Designing a minibinder against the HTH cro/C1-type domain-containing protein from Bacteroidota

The target is a small helical domain of the helix-turn-helix class, a fold best known for binding DNA. The chosen site poses a mixed chemical problem. Its middle is greasy, with several phenylalanines, isoleucines and leucines that need to be covered, while arginines and a histidine stand among and around them and call for polar or acidic partners. A binder must therefore bury oil and answer charge on the same small surface. Everything reported here, structures and outcomes alike, was computed by a structure prediction model rather than measured in a laboratory.

Target sequence: MVTIGQTLQKLRESNGVSGSSIAKAAGLSTATYYNVERGYKEASFIVIFRICRFYEISLHEFADIVTPAELERPELTSIRFMEKRKAKLLRLLQEGTSSEGGTP

Starting binder sequence: SSSELEKELKSEIAELGELLKKYIKNGDKFSKAEEKEANKKYRKIISLMKKIAKEDGDEDSFANYFFLFFVLLDEAI

The starting binder was a 77-residue bundle of three helices, and residues are numbered along each chain. Its helix 1 placed Leu16 and Leu20 against the target's Phe45, and helix 2 set Asn39 and Tyr42 beside the same region. Helix 3 supplied most of the contact: Phe67, Phe70 and Leu73 covered a surface that included the target's Leu59, Phe62 and Ala63, while Asp74 hydrogen-bonded to the backbone of Leu59. In the loops, Asp28 formed a salt bridge with the target's Arg53. Each candidate below changed the best design found up to that point, called the current lead.

The first candidate carried D56I in helix 2 and N64Q/F66Y in helix 3. Predicted binding was essentially unchanged, so the starting design remained the current lead. Asp56 had made only a marginal contact with the target's Lys88, and Ile56 made none. Gln64 kept Asn64's contact with Arg85 but exchanged Phe81 for Leu89. Tyr66 reached the target's Ile4, which Phe66 had not touched, while Asp60 drew away from Leu76. The binder also shifted slightly, and these small gains and losses probably offset one another.

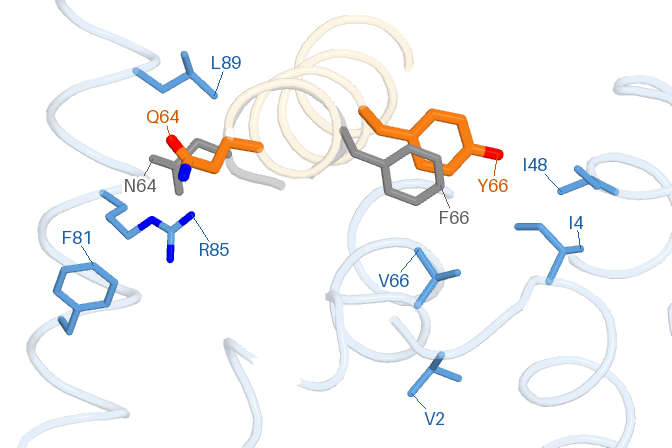
N64Q and F66Y are shown with the old side chains in gray, the new ones in orange and target residues in blue, including Ile4, Phe81, Arg85 and Leu89. These views use one predicted model apiece and draw its polar contacts as dashes; only those that persist from model to model count as bonds in the text.

Next came L9R in helix 1 with D58P in the loop before helix 3. This pair was predicted to be harmless, and the lead stayed as it was. Position 9 did not touch the target with either side chain. Asp58 had paired with the target's Lys84, a bond that uncharged Pro58 could not make, and Asp60 again lost Leu76. The salt bridge probably contributed little to the predicted binding.

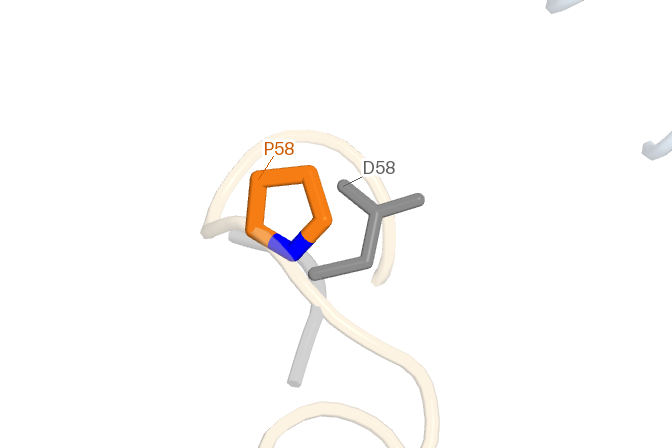
D58P is shown with the old binder laid onto the new pose, and no target residue lies close enough to be drawn.

The third candidate combined R43A in helix 2 with N64S in helix 3. It was predicted to bind about as well as the current lead, which was kept. Residue 43 had no steady partner on the target before or after. The shorter Ser64 still touched the target's Phe81 but no longer reached Arg85. As with glutamine, a polar residue of a different size appeared to be tolerated at position 64.

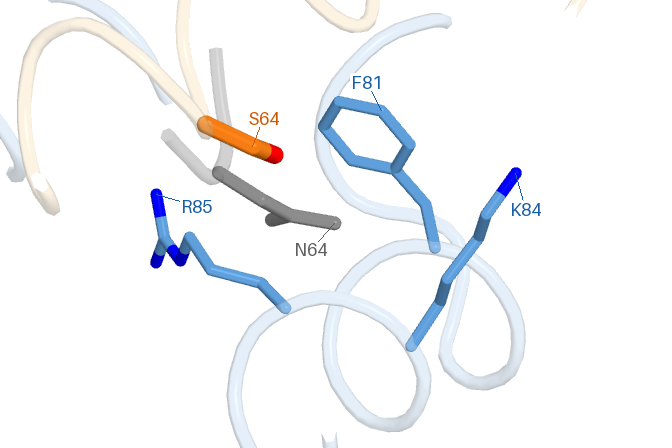
N64S is shown beside the target's Phe81, Lys84 and Arg85.

A further candidate joined three substitutions: L9W in helix 1, D28Q in the loop after it, and E35W in helix 2. It was a poorer predicted binder, and the lead was retained. In the lead, Asp28 paired with the target's Arg53 and Glu35 lay against Ile46. The model did not place the new complex with confidence, so its contacts cannot explain the result. One plausible factor is that glutamine, being uncharged, could not replace the salt bridge to Arg53.

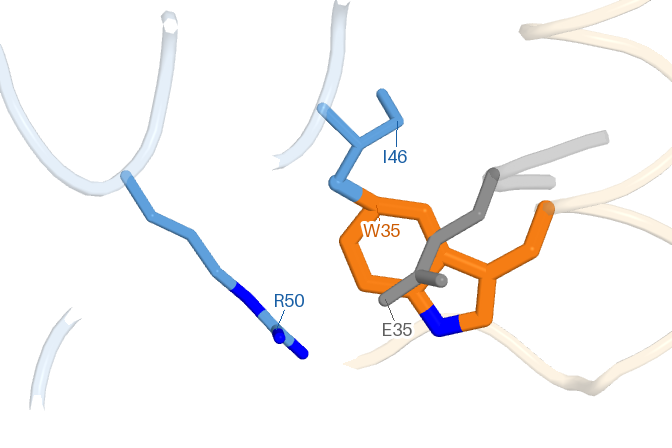
E35W is shown near the target's Ile46 and Arg50.

E35Q in helix 2 was then tested together with D74L near the end of helix 3. The pair was predicted to destabilize the complex strongly, and it was not carried forward. Asp74 had hydrogen-bonded to the backbone of the target's Leu59 and rested against Leu59 and His60. Here too the new complex lacked a reliable predicted arrangement. Leucine cannot form that side-chain hydrogen bond, which may account for part of the loss, although E35Q was changed at the same time.

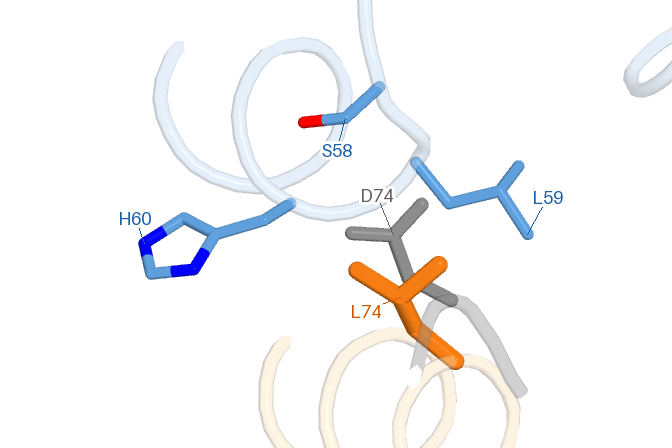
D74L is shown with the target's Ser58, Leu59 and His60.

The next candidate paired F30M, in the loop between helices 1 and 2, with F66Y in helix 3. Predicted binding was improved, and this design became the current lead. Met30 kept Phe30's contact with the target's Ile46. Tyr66 gained contact with Ile4, as it had in the first candidate, and Asp60 once more let go of Leu76. Tyrosine offers an aromatic ring plus a polar group, which may suit this edge of the site, but the pair does not show which substitution mattered.

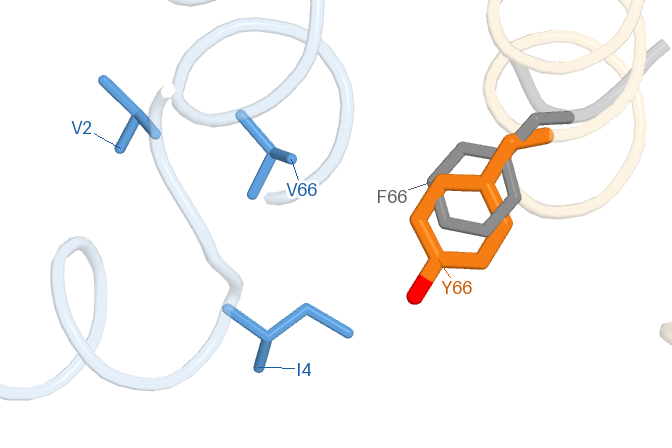
F66Y is shown near the target's Val2, Ile4 and Val66.

Built on that lead, another candidate carried D28S in the first loop and N64Y/L68F in helix 3. It was predicted to be harmful, and the lead did not change. Ser28 kept a hydrogen bond to the target's Arg53 but lost the charge pairing. Tyr64 touched Met82 and Arg85 as well as Phe81, while Phe68 exchanged Lys88 and Leu92 for Arg85 and Lys86 and kept Leu89. The added contacts did not bring a better prediction; the lost charge at position 28 is one possible reason, in keeping with the earlier D28Q result.

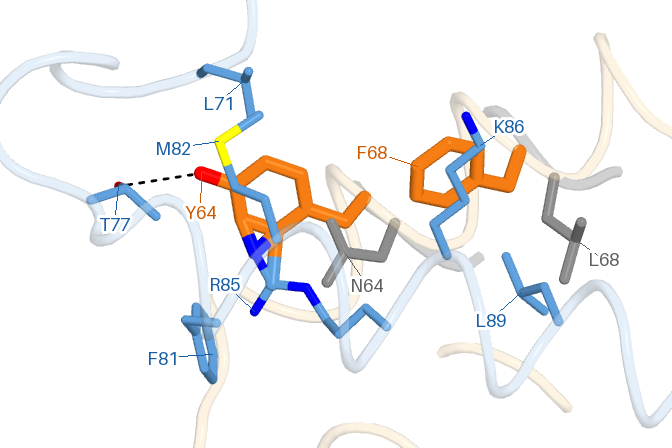
N64Y and L68F are shown among the target's Phe81, Met82, Arg85, Lys86 and Leu89.

L16F in helix 1 and V71N in helix 3 were combined next. The result was a poorer predicted binder, so the lead stood. Both new side chains kept their old neighbors, with Phe16 on the target's Phe45 and Asn71 on His60. Elsewhere, the binder's Phe69 lost its contact with Phe45. The larger ring at position 16 may have disturbed packing around Phe45, but the asparagine could equally have contributed.

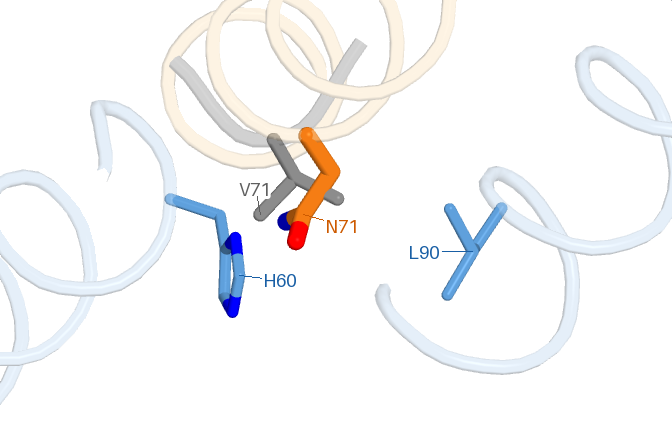
V71N is shown beside the target's His60 and Leu90.

One candidate changed K10Q in helix 1 and Y65H in helix 3. Predicted binding held steady, and the lead was kept. Lys10 had hydrogen-bonded to the backbone of the target's Leu92 and also touched Gly96; Gln10 made only faint contact with Leu93 and Thr97. Tyr65 had both hydrogen-bonded to and packed against Lys88, whereas His65 did neither. Asn64 and Leu68 picked up contacts with Leu89 and Leu93, which may have made up for these losses.

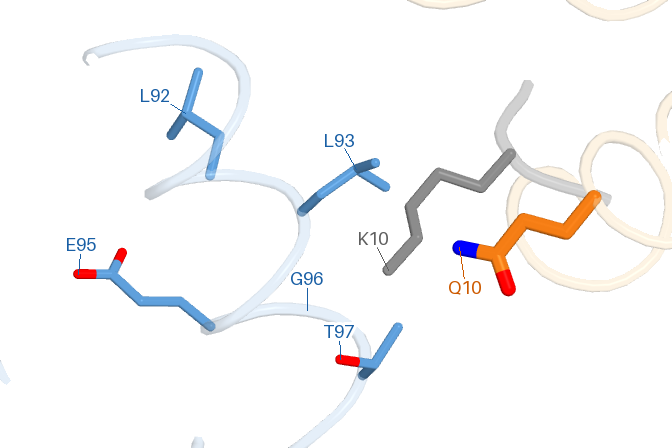
K10Q is shown near the target's Leu92, Leu93, Gly96 and Thr97.

Y42R in helix 2 was tried with F67Y in helix 3. The two together were predicted to be harmless, without gain, and the lead remained. Arg42 still lay against the target's Phe45. Tyr67 kept contact with Ala63 and Thr67, and added hydrogen bonds to Asp64 and Lys86. The pose shifted, however, and Asn39 lost its hydrogen bonds to the backbone of Phe45 and Ile46. New polar contacts were probably balanced by lost ones.

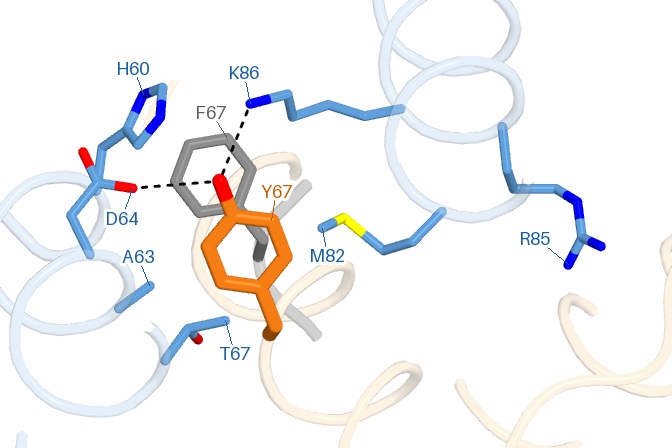
F67Y is shown with the target's Ala63, Asp64, Thr67, Met82 and Lys86.

The following candidate placed methionine at two positions, L16M in helix 1 and F69M in helix 3. It was predicted to be neither better nor worse, and the lead was left alone. Met16 still covered the target's Phe45, but Met69 no longer touched it. In a shifted pose, Asp56 gained a salt bridge with Arg85 while Asp74 lost its hydrogen bond to the backbone of Leu59. Methionine is greasy and similar in size to leucine, which may be why position 16 tolerated it.

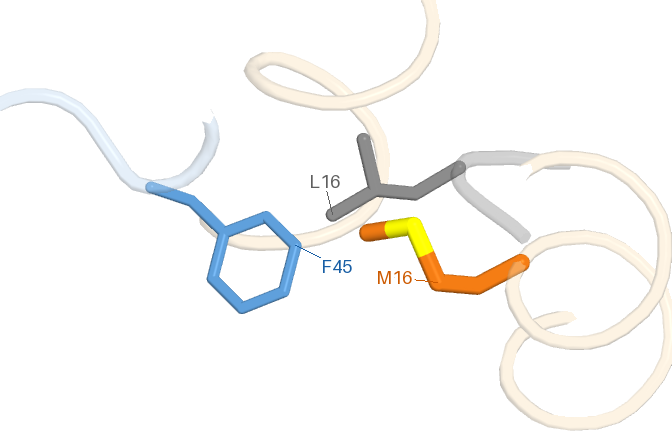
L16M is shown against the target's Phe45.

K50E, in helix 2, was joined with E59P, in the loop leading to helix 3. The pair was predicted to stabilize the complex, and it became the current lead. Neither position had a steady target contact before or after the change. Instead, nearby residues of helix 3 settled in: Phe62 met the target's Val2, Ala63 met Leu71, and Phe70 met Ile48. Replacing a positive charge with a negative one may suit an arginine-rich target, but the contacts do not separate the two effects.

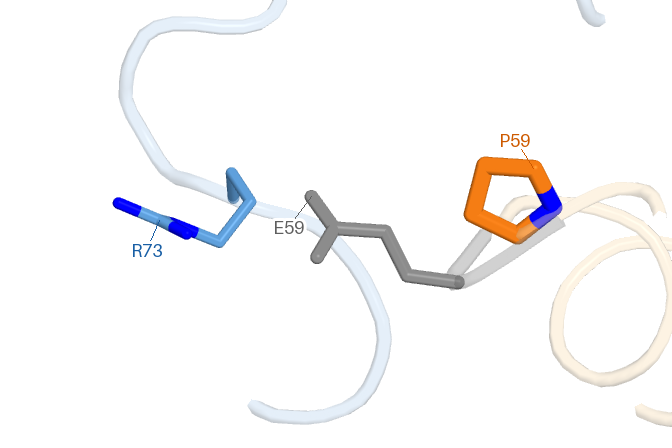
E59P is shown with the target's Arg73 nearby.

Two tyrosines were then reduced to phenylalanine, Y42F in helix 2 and Y66F in helix 3. The candidate was a far poorer predicted binder, and the lead was unaffected. Phe42 kept its place on the target's Phe45, but Phe66 lost Tyr66's contacts with Val2 and Leu71. Phe62 and Ala63 also lost the contacts they had gained in the lead. Since each substitution removed only a hydroxyl group, polarity at one or both positions probably mattered.

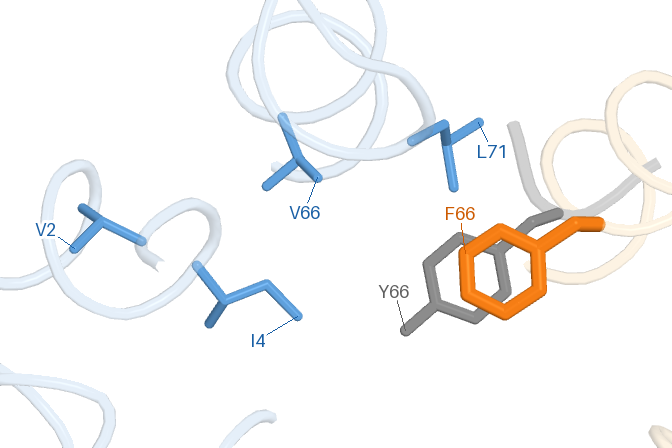
Y66F is shown near the target's Val2, Ile4, Val66 and Leu71.

Another candidate brought together F70M/V71K in helix 3 and I77L at the binder's C-terminal end. It was a better predicted binder and replaced the current lead. Met70 still covered the target's Phe45, Leu59, Phe62 and Ala63, Lys71 still lay on His60, and Leu77 still met Phe49. Met70 gave up Ile48, but Tyr42 now reached it, and Tyr23 gained both contact with Ile46 and a hydrogen bond to Arg50. The flexible methionine may have let the binder settle more closely, though the three changes cannot be told apart.

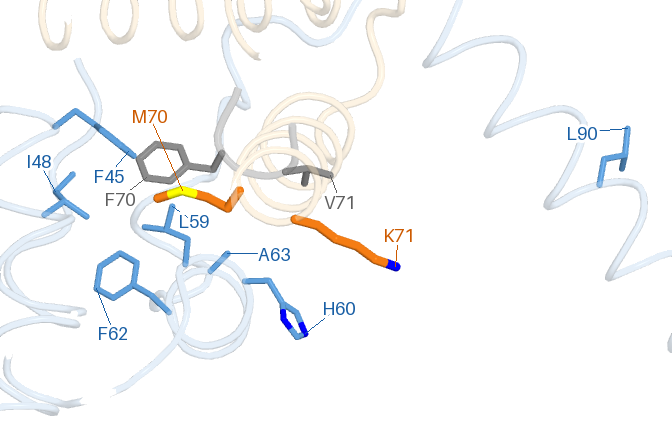
F70M and V71K are shown over the target's Phe45, Leu59, His60, Phe62 and Ala63.

L20A in helix 1 was tested with R43K in helix 2. Predicted binding was unchanged, so the lead stayed in place. Ala20 kept contact with the target's Phe49 but was too short to hold Phe45, and position 43 again touched nothing. Tyr23 and Phe69 lost contacts, while Ile24 gained Arg53 and Asn39 regained the backbone of Ile46. This exchange probably hid any cost of the smaller side chain.

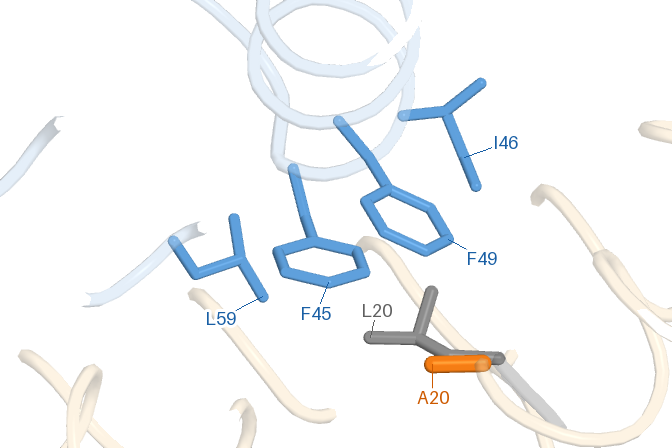
L20A is shown with the target's Phe45, Ile46, Phe49 and Leu59.

Three substitutions were grouped around the turn into helix 3: E55Y in helix 2, G57H in the loop, and F62L in helix 3. Together they were predicted to be severely harmful, and the lead was kept. A backbone-to-backbone hydrogen bond between Gly57 and the target's Ser78 disappeared. Leu62 made none of Phe62's contacts with Val2, Leu71 and Arg73, and the pose shifted. The smaller, non-aromatic leucine may have covered this area poorly, but the bulk added at position 57 could also be to blame.

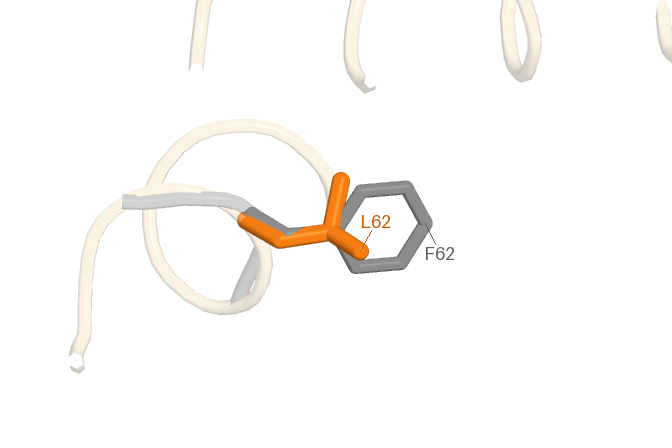
F62L is shown with the old binder laid onto the new pose, and no target residue lies close enough to be drawn.

L16I in helix 1 was combined with D74E in helix 3. Predicted binding was reduced, and the lead was not replaced. Ile16 remained on the target's Phe45. Asp74 had hydrogen-bonded to Ser58 and His60; Glu74 kept His60, added its backbone, and lost Ser58. Met70 also lost Phe62. Glutamate has the same charge as aspartate but is longer, so the fit near Ser58 may have suffered, with the change at position 16 as another possible cause.

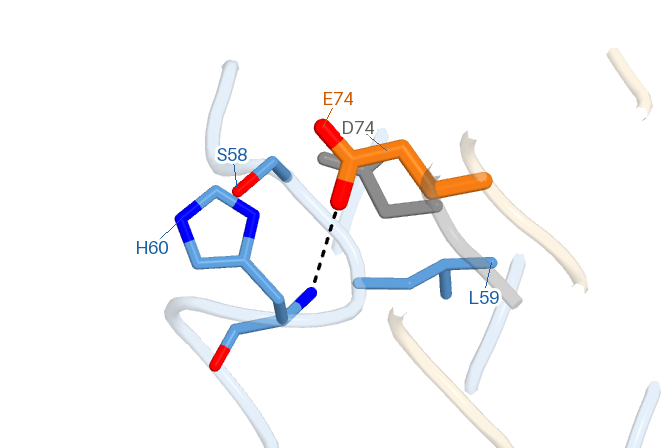
D74E is shown beside the target's Ser58, Leu59 and His60.

The best design overall was therefore the lead set by F70M/V71K/I77L, which also carried F30M, F66Y, K50E and E59P. Its predicted binding was far better than that of the starting design, and its interface was modelled with confidence.

Final binder sequence: SSSELEKELKSEIAELGELLKKYIKNGDKMSKAEEKEANKKYRKIISLMEKIAKEDGDPDSFANYYFLFMKLLDEAL

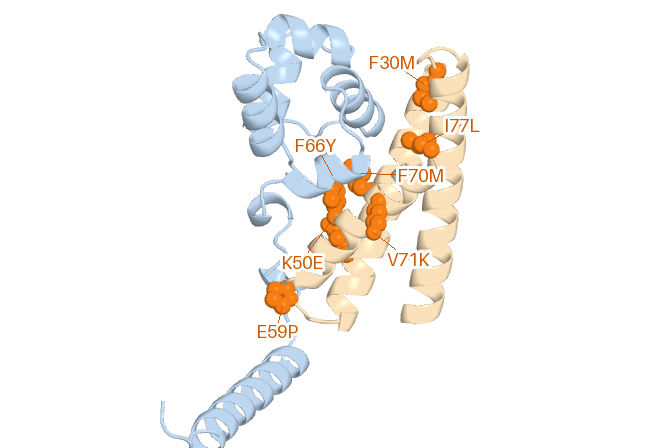
The whole final complex is shown with the target in pale blue, the binder in pale orange, and the side chains that differ from the start as orange spheres.

The predictions favor a binder that covers the target's greasy center with helix 3 and supports it from helices 1 and 2. Position 70 needs a large hydrophobic side chain over Phe45, Leu59, Phe62 and Ala63, and methionine served well there. Position 16 should hold leucine or perhaps methionine against Phe45; phenylalanine and isoleucine appeared only in poorer candidates, each with a second change. Phenylalanine at 62 and tyrosine at 66 seem worth keeping for Val2 and Leu71, as does tyrosine at 42, although arginine was tolerated there.

Around that center, the target appears to want well-placed polar and acidic groups. Aspartate at 28 pairs with Arg53, and both uncharged replacements came in poorer candidates. Aspartate at 74 reaches Ser58 and His60, and neither leucine nor the longer glutamate accompanied a good result. In the final model, Glu35 pairs with Arg50 and Glu50 with Arg73. Positions 10, 43 and 65, by contrast, seem to carry little of the predicted binding.

The main things to avoid are removing these acidic groups, stripping the hydroxyls from Tyr42 and Tyr66 together, and crowding the turn at Gly57 while shrinking Phe62. More contacts did not always mean a better prediction, as N64Y/L68F with D28S showed. Most substitutions were tested in combination, so these lessons about single positions remain tentative.